Designing a minibinder for NADPH azoreductase

The binder covers a patch of helices and loops on the target, where hydrophobic side chains lie among acidic ones. The target is an NADPH azoreductase from Bacteria candidate phyla, and the sequence shown may be one domain of it.

Target sequence: MNDARKLKIVLIHGTSRPGNRTEMVTRFVRSMLEEHDEIELSYADPREMETPLDGNSDGQKDPRYSNMTAEADGFFIVTPEYNHGIPGSLKRLLDSELKNYIHKPVAFAGVSAGPWGGVRAIESLVSSVREMGMTACFTDVHFPKVQDLFDDDGNLLDVAFVERTERAVTELIWMARTMRYGRENIASRYHEV

Starting binder, 63 residues: SEEEKRLQRIVRILIRMLRRAAASGNNPKFIRELKAELRKLRKEYKDYPDGFSEEEWEEFLKL

In silico complex, binder last:
């Protein structure tokens, strides 16, 4: 591979709830992504973004999110499971764009206080991102019983999650590189080459 | 190789985790588990010339 350009990856924090335990997972995933020299990382947080209540109004979008998603080669979403689904703030952020997701991969980390690691939230999210034009990586990461996985300083307490997350990041990189080639070199009704 | 690059990244992450855990002092059992995992990876890296020196390994494992 002789394409020296970095892959632009957007890490999306999936909740705005104060005191959420998901933030520790997002920080851990961020640290994993930062170990990859081929990634140029951007961070999207619904607590810091202006999101329209009723979807993707051009006059009320956050230009920072529009720019980072337009330039992105792929996405990594960290989400808790709220009522078997995703938080409303995450959905509002995702719905603020229409075409910036097309033909780009997405990886997921699911978070829960209970034993399931956000699997139901991820399954709900897969159907949404598919309609938005993303392709879900087949490797998810699950952080069940998250209250037991990090100490009070935010240090991860189970080394198995390092390898699991590395596998998801590596898959995302492969997909992002592959689909960037496709967007730039293979004609589609959604891309000119 | 890509497997060697992956293992190198994992080692760097575990060292970062060890440094943070050692600085906080809050979890000596976890520090021992991190060191055990690093010792295991050190054995896999005996023939990996672009990794850490023996002195660097010894320094990390004494944290």
């Amino acid at each position: 591979m002789n394409d020296a350009r970095k892959l632009k990856i957007v890490l999306i924090h999936g909740t705005s709830r104060p005191g959420n335990r998901t933030e520790m997972v997002t920080r851990f995933v961020r640290s994993m992504l930062e170990e990859h020299d081929e990634i140029e990382l951007s961070y999207a947080d619904p607590r810091e973004m202006e999101t329209p209540l009723d979807g993707n109004s051009d006059g009320q979008k956050d230009p920072r999110y529009s720019n980072m998603t337009a330039e992105a080669d792929g996405f990594f979403i960290v989400t808790p499971e709220y009522n078997h689904g995703i938080p409303g703030s995450l959905k509002r952020l995702l719905d603020s764009e229409l075409k910036n997701y097309i033909h780009k991969p997405v990886a997921f980390a699911g978070v829960s206080a209970g034993p399931w690691g956000g699997v139901r939230a991820i399954e709900s999210l897969v159907s949404s991102v598919r309609e938005m034009g993303m392709t879900a990586c087949f490797t998810d990461v699950h952080f069940p019983k998250v209250q037991d996985l990090f100490d009070d300083d935010g240090n991860l307490l189970d080394v198995a999650f390092v390898e699991r997350t590395e596998r998801a990041v590596t898959e995302l990189i492969w997909m992002a590189r592959t689909m960037r080639y496709g967007r730039e070199n293979i004609a589609s009704r959604y891309h000119e080459v | 190789s890509e497997e060697e690059k992956r293992l190198q990244r994992i080692v760097r992450i575990l060292i970062r985790m060890l440094r943070r855990a050692a600085a906080s002092g809050n979890n000596p059992k976890f520090i021992r588990e991190l060191k055990a995992e690093l010792r295991k990876l050190r054995k896999e890296y005996k023939d990996y010339p672009d990794g850490f020196s023996e002195e660097e390994w010894e320094e990390f494992l004494k944290l």

The binder's first helix runs from target residues E35 and E166, past M32 and V162, to the loop around N155. Its second helix meets L156, L157 and V159. Every structure here is predicted, and every change in binding is a model's judgment of the interface, with nothing measured. Each candidate is made from the best design so far, called the template, and compared with it. Edits always name binder residues.

1. Problem: R16, in the binder's first helix, forms a salt bridge with target E35. What does R16K do? Solution: The modelled interface improves, and this candidate becomes the template. K16 keeps the same salt bridge, so the contacts do not explain the gain. Lysine may simply present its charge more comfortably in this space.

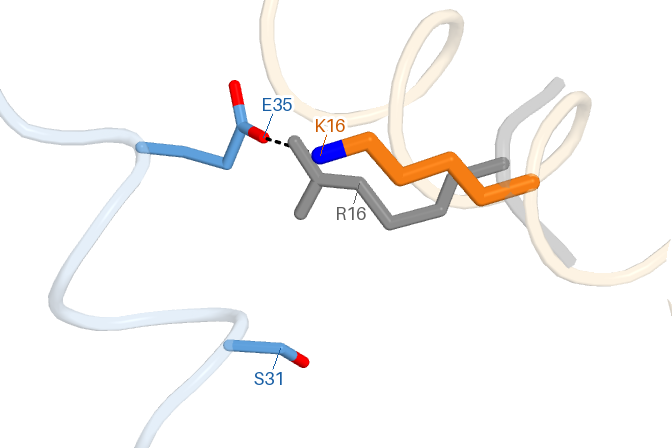
R16K is shown near target S31 and E35, with the old side chain gray, the new one orange and target residues blue. Throughout, dashed lines are the polar contacts of just the one model drawn; only those that persist from model to model count as bonds in the text.

2. Problem: Binder L14, in the first helix, and L34, in the second, both rest against target V159. How does L14F+L34F fare? Solution: It underperforms badly in silico, and the template stays. The model cannot place the binder reliably. Two aromatic rings may crowd the space around one valine, though neither edit can be blamed individually.

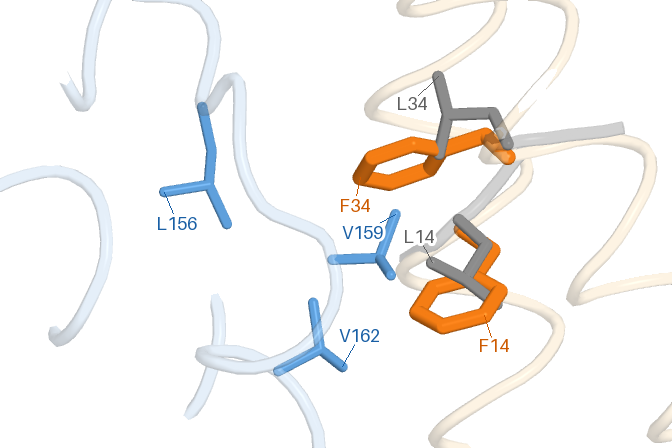
L14F+L34F is shown with target L156, V159 and V162.

3. Problem: Binder R6, early in the first helix, pairs its charge with target E163 and lies against E166. What follows from R6S? Solution: Predicted binding is about the same, and the edit is not adopted. S6 touches and hydrogen-bonds to E166, and binder I10 gains contact with E163. These gains may offset the loss of the salt bridge and of hydrogen bonds from binder S24 to target D153 and N155.

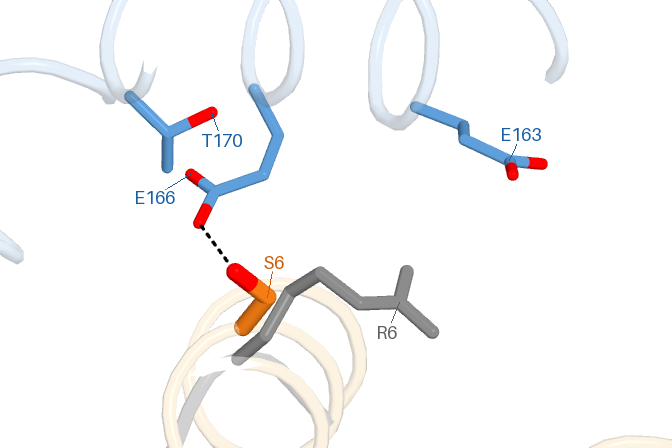
R6S appears beside target E163, E166 and T170.

4. Problem: In the template, S24 at the end of the first helix hydrogen-bonds to target D153 and N155. What is the effect of S24E? Solution: The candidate is less likely to bind, by the model, and is set aside. No dependable pose emerges, but a plausible cause is the longer, negatively charged side chain beside acidic D153.

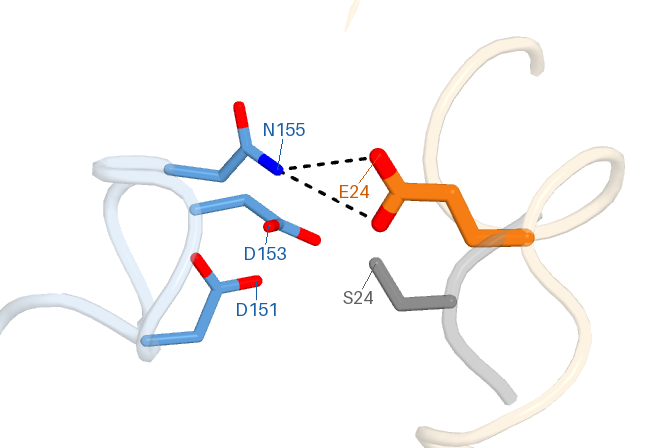
S24E is shown with target D151, D153 and N155.

5. Problem: Binder R9, in the first helix, touches target E35 and H36, hydrogen-bonds to H36 and forms a salt bridge with E166. How does R9Y compare? Solution: The modelled interaction gets weaker, so R9 stays. The binder's placement is too uncertain to read new contacts. Tyrosine can donate a hydrogen bond, but it lacks the positive charge that probably suits a site between glutamates.

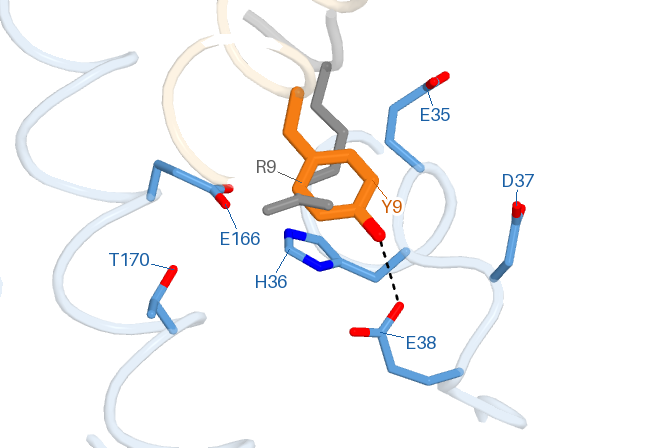
R9Y is drawn among target residues including E35, H36 and E166.

6. Problem: The template still has R6, bridging to target E163 and touching E166. What happens with R6N? Solution: This candidate underperforms in silico and is dropped, with no trustworthy pose. Losing the charge is unlikely to be the whole cause, since serine is tolerated here. Asparagine may fit the helix or the neighboring E166 less well.

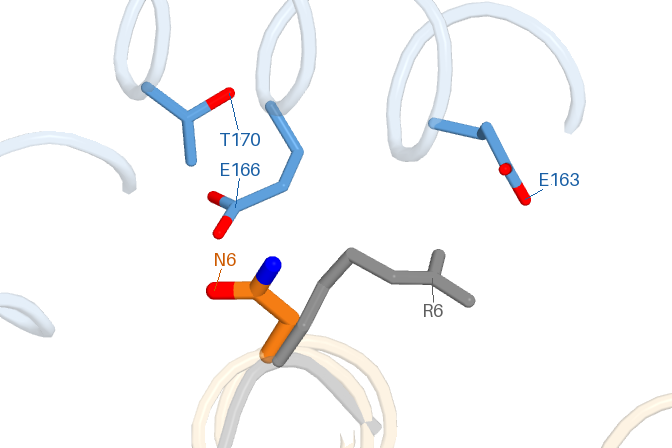
R6N appears with target E163, E166 and T170.

7. Problem: Binder A21, in the first helix, has no consistent target contact, while N27, in the following loop, grazes target L157. What does A21V+N27H do? Solution: The modelled interaction gets stronger, and both edits enter the template. V21 brushes target N155 and L157, while H27 hydrogen-bonds to D151 and lies against D151 and L157. Binder S24 loses its hydrogen bonds to D153 and N155. Fuller coverage of the target loop probably outweighs that loss, although the share of each edit is unknown.

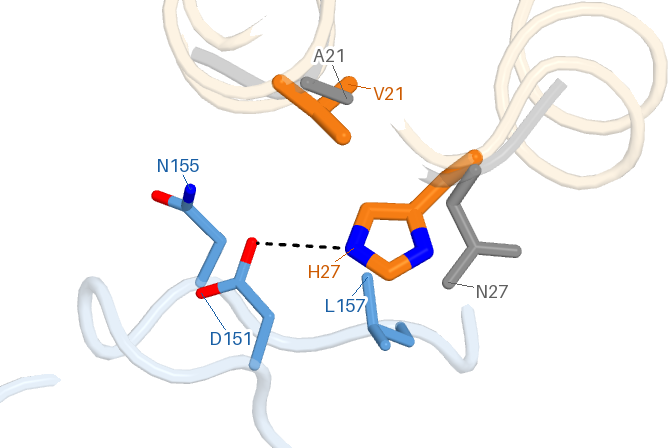
A21V+N27H is shown with target D151, N155 and L157.

8. Problem: Binder R9 engages target E35, H36 and E166, and K16 pairs with E35. F30, in the binder's second helix, covers target L156 through V159. How does R9K+K16N+F30Q fare? Solution: The modelled interface deteriorates sharply, and the template is unchanged. With no reliable pose, the cause is open. K16N removes a charge, R9K shortens a side chain and limits its hydrogen bonding, and F30Q puts a polar amide over a largely hydrophobic stretch.

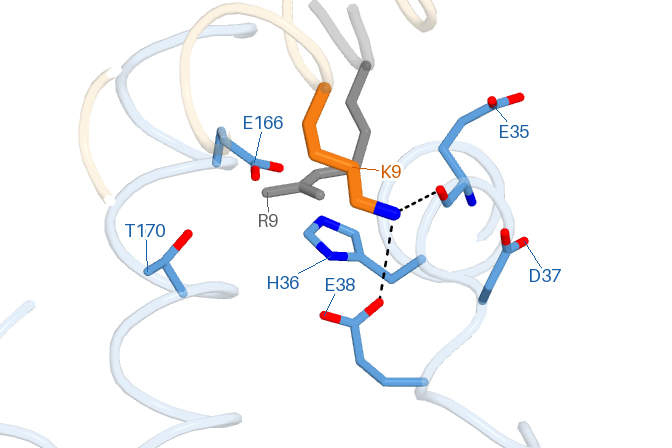
The R9K edit is drawn with target residues including E35, H36 and E166.

9. Problem: Binder R6 now leans on target E166, R12 in the same helix forms a salt bridge with E35, and F30 covers L156 through V159. What results from R6P+R12M+F30M? Solution: By the model, the candidate is far less likely to bind, and none of its edits is kept. Its position on the target is unresolved. Proline may disturb the helix, M12 cannot form a salt bridge, and M30 lacks the ring's broad face. Any of these could contribute.

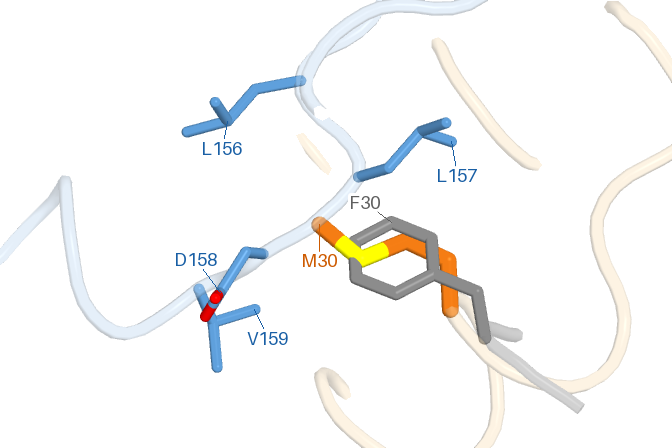
The F30M edit is shown with target L156, L157, D158 and V159.

10. Problem: Binder K16 pairs with target E35, R20 in the first helix touches and hydrogen-bonds to N155, and H27 meets D151 and L157. What does K16E+R20V+H27D do? Solution: It underperforms by a wide margin in silico and is discarded. The model settles on no clear pose. Repulsion is a reasonable inference, because the edits remove positive charges and put acids where the binder faces E35 and D151. Valine also cannot replace arginine's side-chain hydrogen bond.

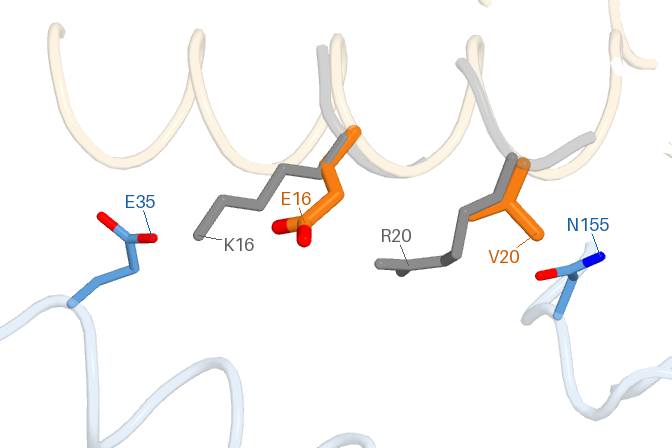
R20V and K16E are shown near target E35 and N155, with the candidate laid onto the template's pose.

11. Problem: Binder R6 touches target E166, I13 in the middle of the first helix sits against S31, M32, E35 and V162, and the binder's loop residue N26 has no regular partner. How does R6S+I13M+N26K compare? Solution: It outperforms the template in silico and replaces it. S6 adds a hydrogen bond to E166, M13 keeps isoleucine's partners, and K26 forms a salt bridge with target D153. Binder R9, L14 and V21 gain packing against target E166, V162 and N155, respectively. Since R6S alone is neutral on an earlier template, the new charge pair or methionine's flexible fit may be responsible, but neither is isolated.

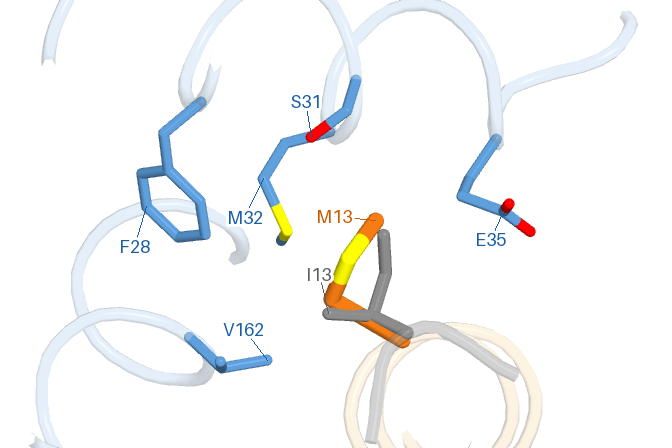
The I13M edit appears among target F28, S31, M32, E35 and V162.

12. Problem: Binder L34 rests on target V159. What is the effect of L34E? Solution: The modelled interaction gets much weaker, and leucine stays. E34 still reaches V159 and binder V21 gains contact with target L157, but binder F30 loses L156 and D158. The likely cost is holding a carboxylate against a hydrophobic side chain on an already acidic surface.

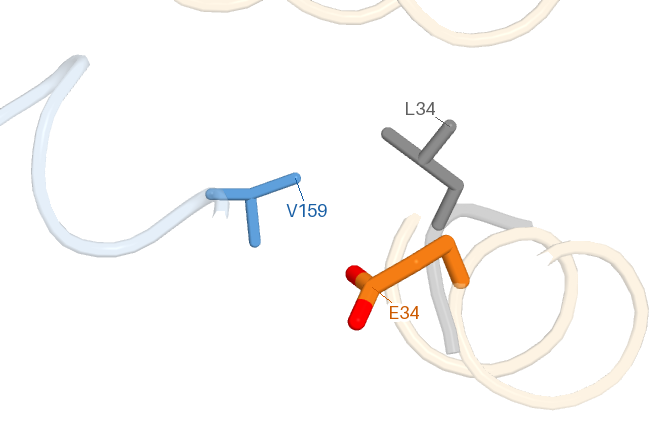
L34E is shown beside target V159.

13. Problem: Binder V21 lies against target N155, and L34 against V159. What follows from V21L+L34A? Solution: The modelled interface deteriorates, so the template stands. L21 still meets N155, but A34 only skims V159, and binder F30 loses contact with target L156. Thinner packing under the second helix might matter when position 21 also grows, though this candidate cannot separate the effects.

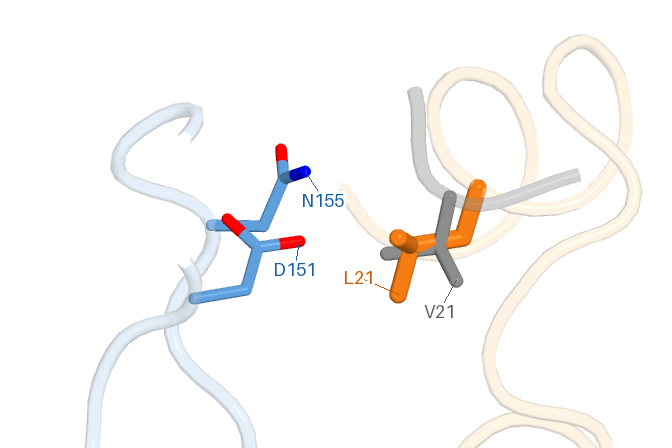
The V21L edit is drawn with target D151 and N155.

14. Problem: Binder Y48 sits in a loop and makes no lasting contact with the target. What does Y48A do? Solution: The candidate is about level with the template in silico and is not carried forward. A48 also stays clear of the target, which suggests that the modelled interface does not depend on this ring.

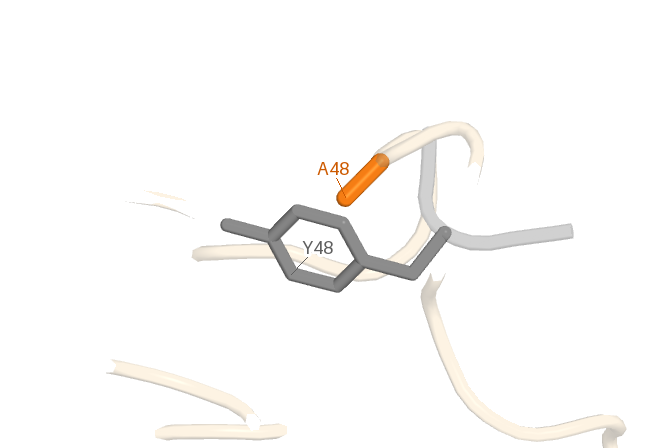
Y48A is shown with the old binder laid onto the new pose and no target residue close enough to draw.

15. Problem: Binder R20 hydrogen-bonds to target N155 and the backbone of D153, and both R20 and V21 lie against N155. How does R20K+V21L fare? Solution: Predicted binding hardly changes, and the template is retained. K20 and L21 reproduce those contacts, probably because lysine remains a long, positive hydrogen-bond donor and leucine remains hydrophobic.

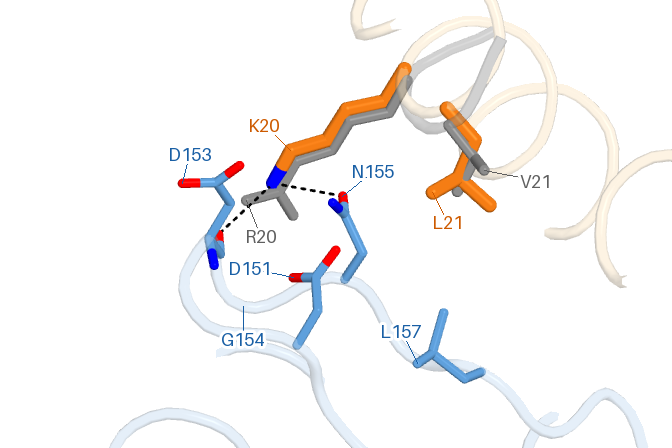
R20K+V21L appears with target loop residues including D153, N155 and L157.

16. Problem: With binder R20 bonded to target N155 and the D153 backbone, what does R20K do alone? Solution: The candidate is about as likely to bind, by the model, and R20 stays. K20 keeps the backbone bond and still touches N155, although it no longer hydrogen-bonds to that residue. Binder K26 also loses its salt bridge with D153, so neither lost contact appears essential.

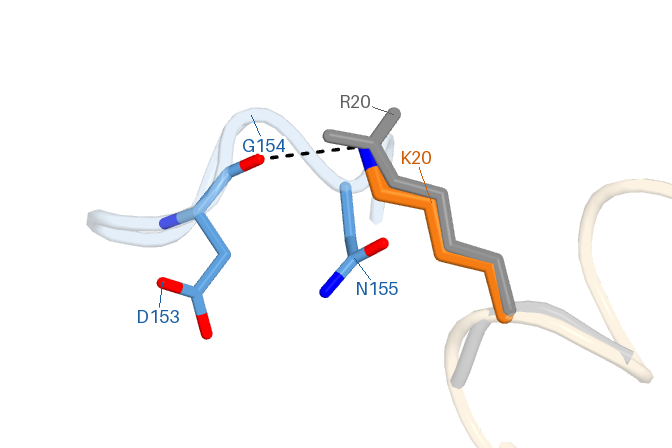
R20K is shown with target D153, G154 and N155.

17. Problem: Binder R9 engages target E35, H36 and E166, L14 rests on V159 and V162, and K16 pairs with E35. What results from R9S+L14F+K16M? Solution: The modelled interaction gets weaker, and the edits are left behind. S9 touches only H36, F14 keeps leucine's partners, and M16 just grazes target S31 and E35. Binder R12 and M13 gain packing against target E35 and F28, respectively, while binder E2 comes near the like charge of target E38. The lost salt bridges are a plausible cause, though a cost from F14 cannot be excluded.

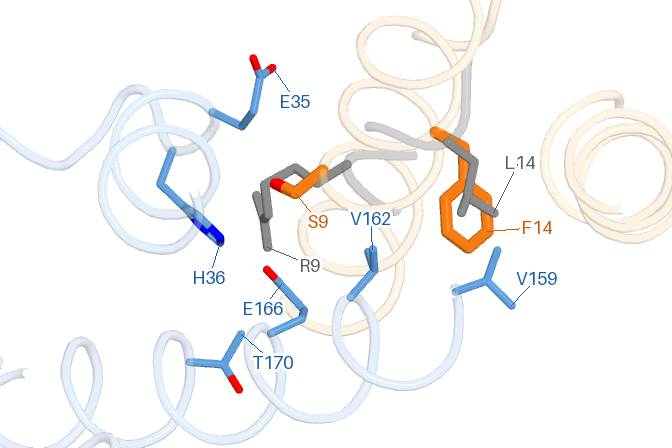
R9S and L14F are drawn with target residues including H36, V159, V162 and E166.

18. Problem: Binder L34 contacts target V159. What does L34A do alone? Solution: The modelled interface holds about steady, and the template stays. A34 scarcely reaches V159, binder F30 loses target L156 and D158, and binder K26 loses its bridge to D153. Binder E37 also approaches the similarly charged target E163. The contacts do not explain why this costs so little. Set beside L34E, the result suggests that an acid here matters more than lost bulk, and the decline with V21L+L34A seems to need the combination.

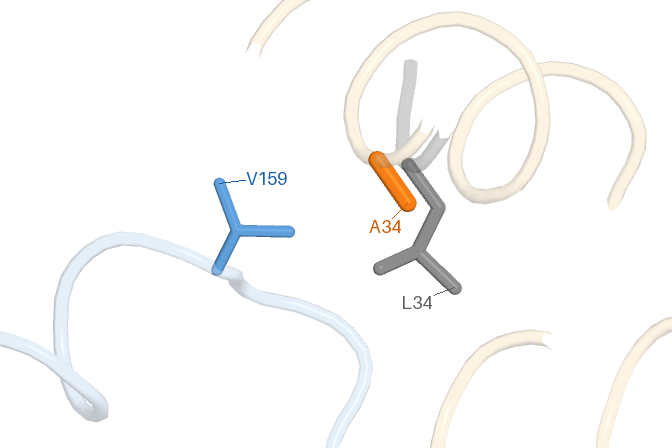
L34A is shown beside target V159.

The best design overall is candidate 11, which carries R6S+I13M+R16K+A21V+N26K+N27H. It far outperforms the starting binder in silico, and its interface is predicted with confidence.

Final binder: SEEEKSLQRIVRMLIKMLRRVAASGKHPKFIRELKAELRKLRKEYKDYPDGFSEEEWEEFLKL

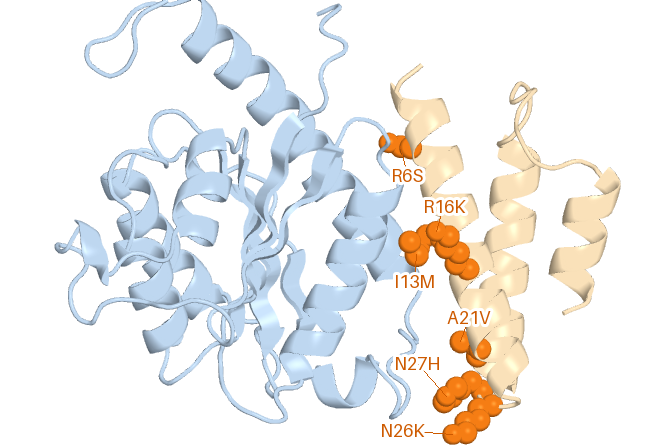
The final complex is shown with the target pale blue, the binder pale orange and the side chains that differ from the start as orange spheres.

The predictions favor a binder with a hydrophobic center and a border of positive charges and hydrogen-bond donors. In the center, binder I10, M13, L14 and M17 cover a surface formed by target M32, L156, V159 and V162, while F30 spans L156 through V159. Binder position 34 accepts leucine or, as a lone edit, alanine. Candidates that replace F30 or put phenylalanine at 14 all underperform in silico, although each also carries other edits.

Along the border, the model favors binder R9 between target H36 and E166, and positive side chains at 12 and 16 facing E35, with lysine preferred to arginine at 16. Serine or arginine serves at position 6. Against the target loop from D151 to L157, it favors arginine or lysine at 20, with V21, K26 and H27, though these last residues arrive only in combined edits.

The predictions argue against glutamate at binder positions 24 and 34, tyrosine at 9 and asparagine at 6, and against enlarging V21 while trimming L34. With less certainty about the individual edits, they also discourage removing the positive charges that face the target's E35 and E166, or placing acids opposite its E35 and D151.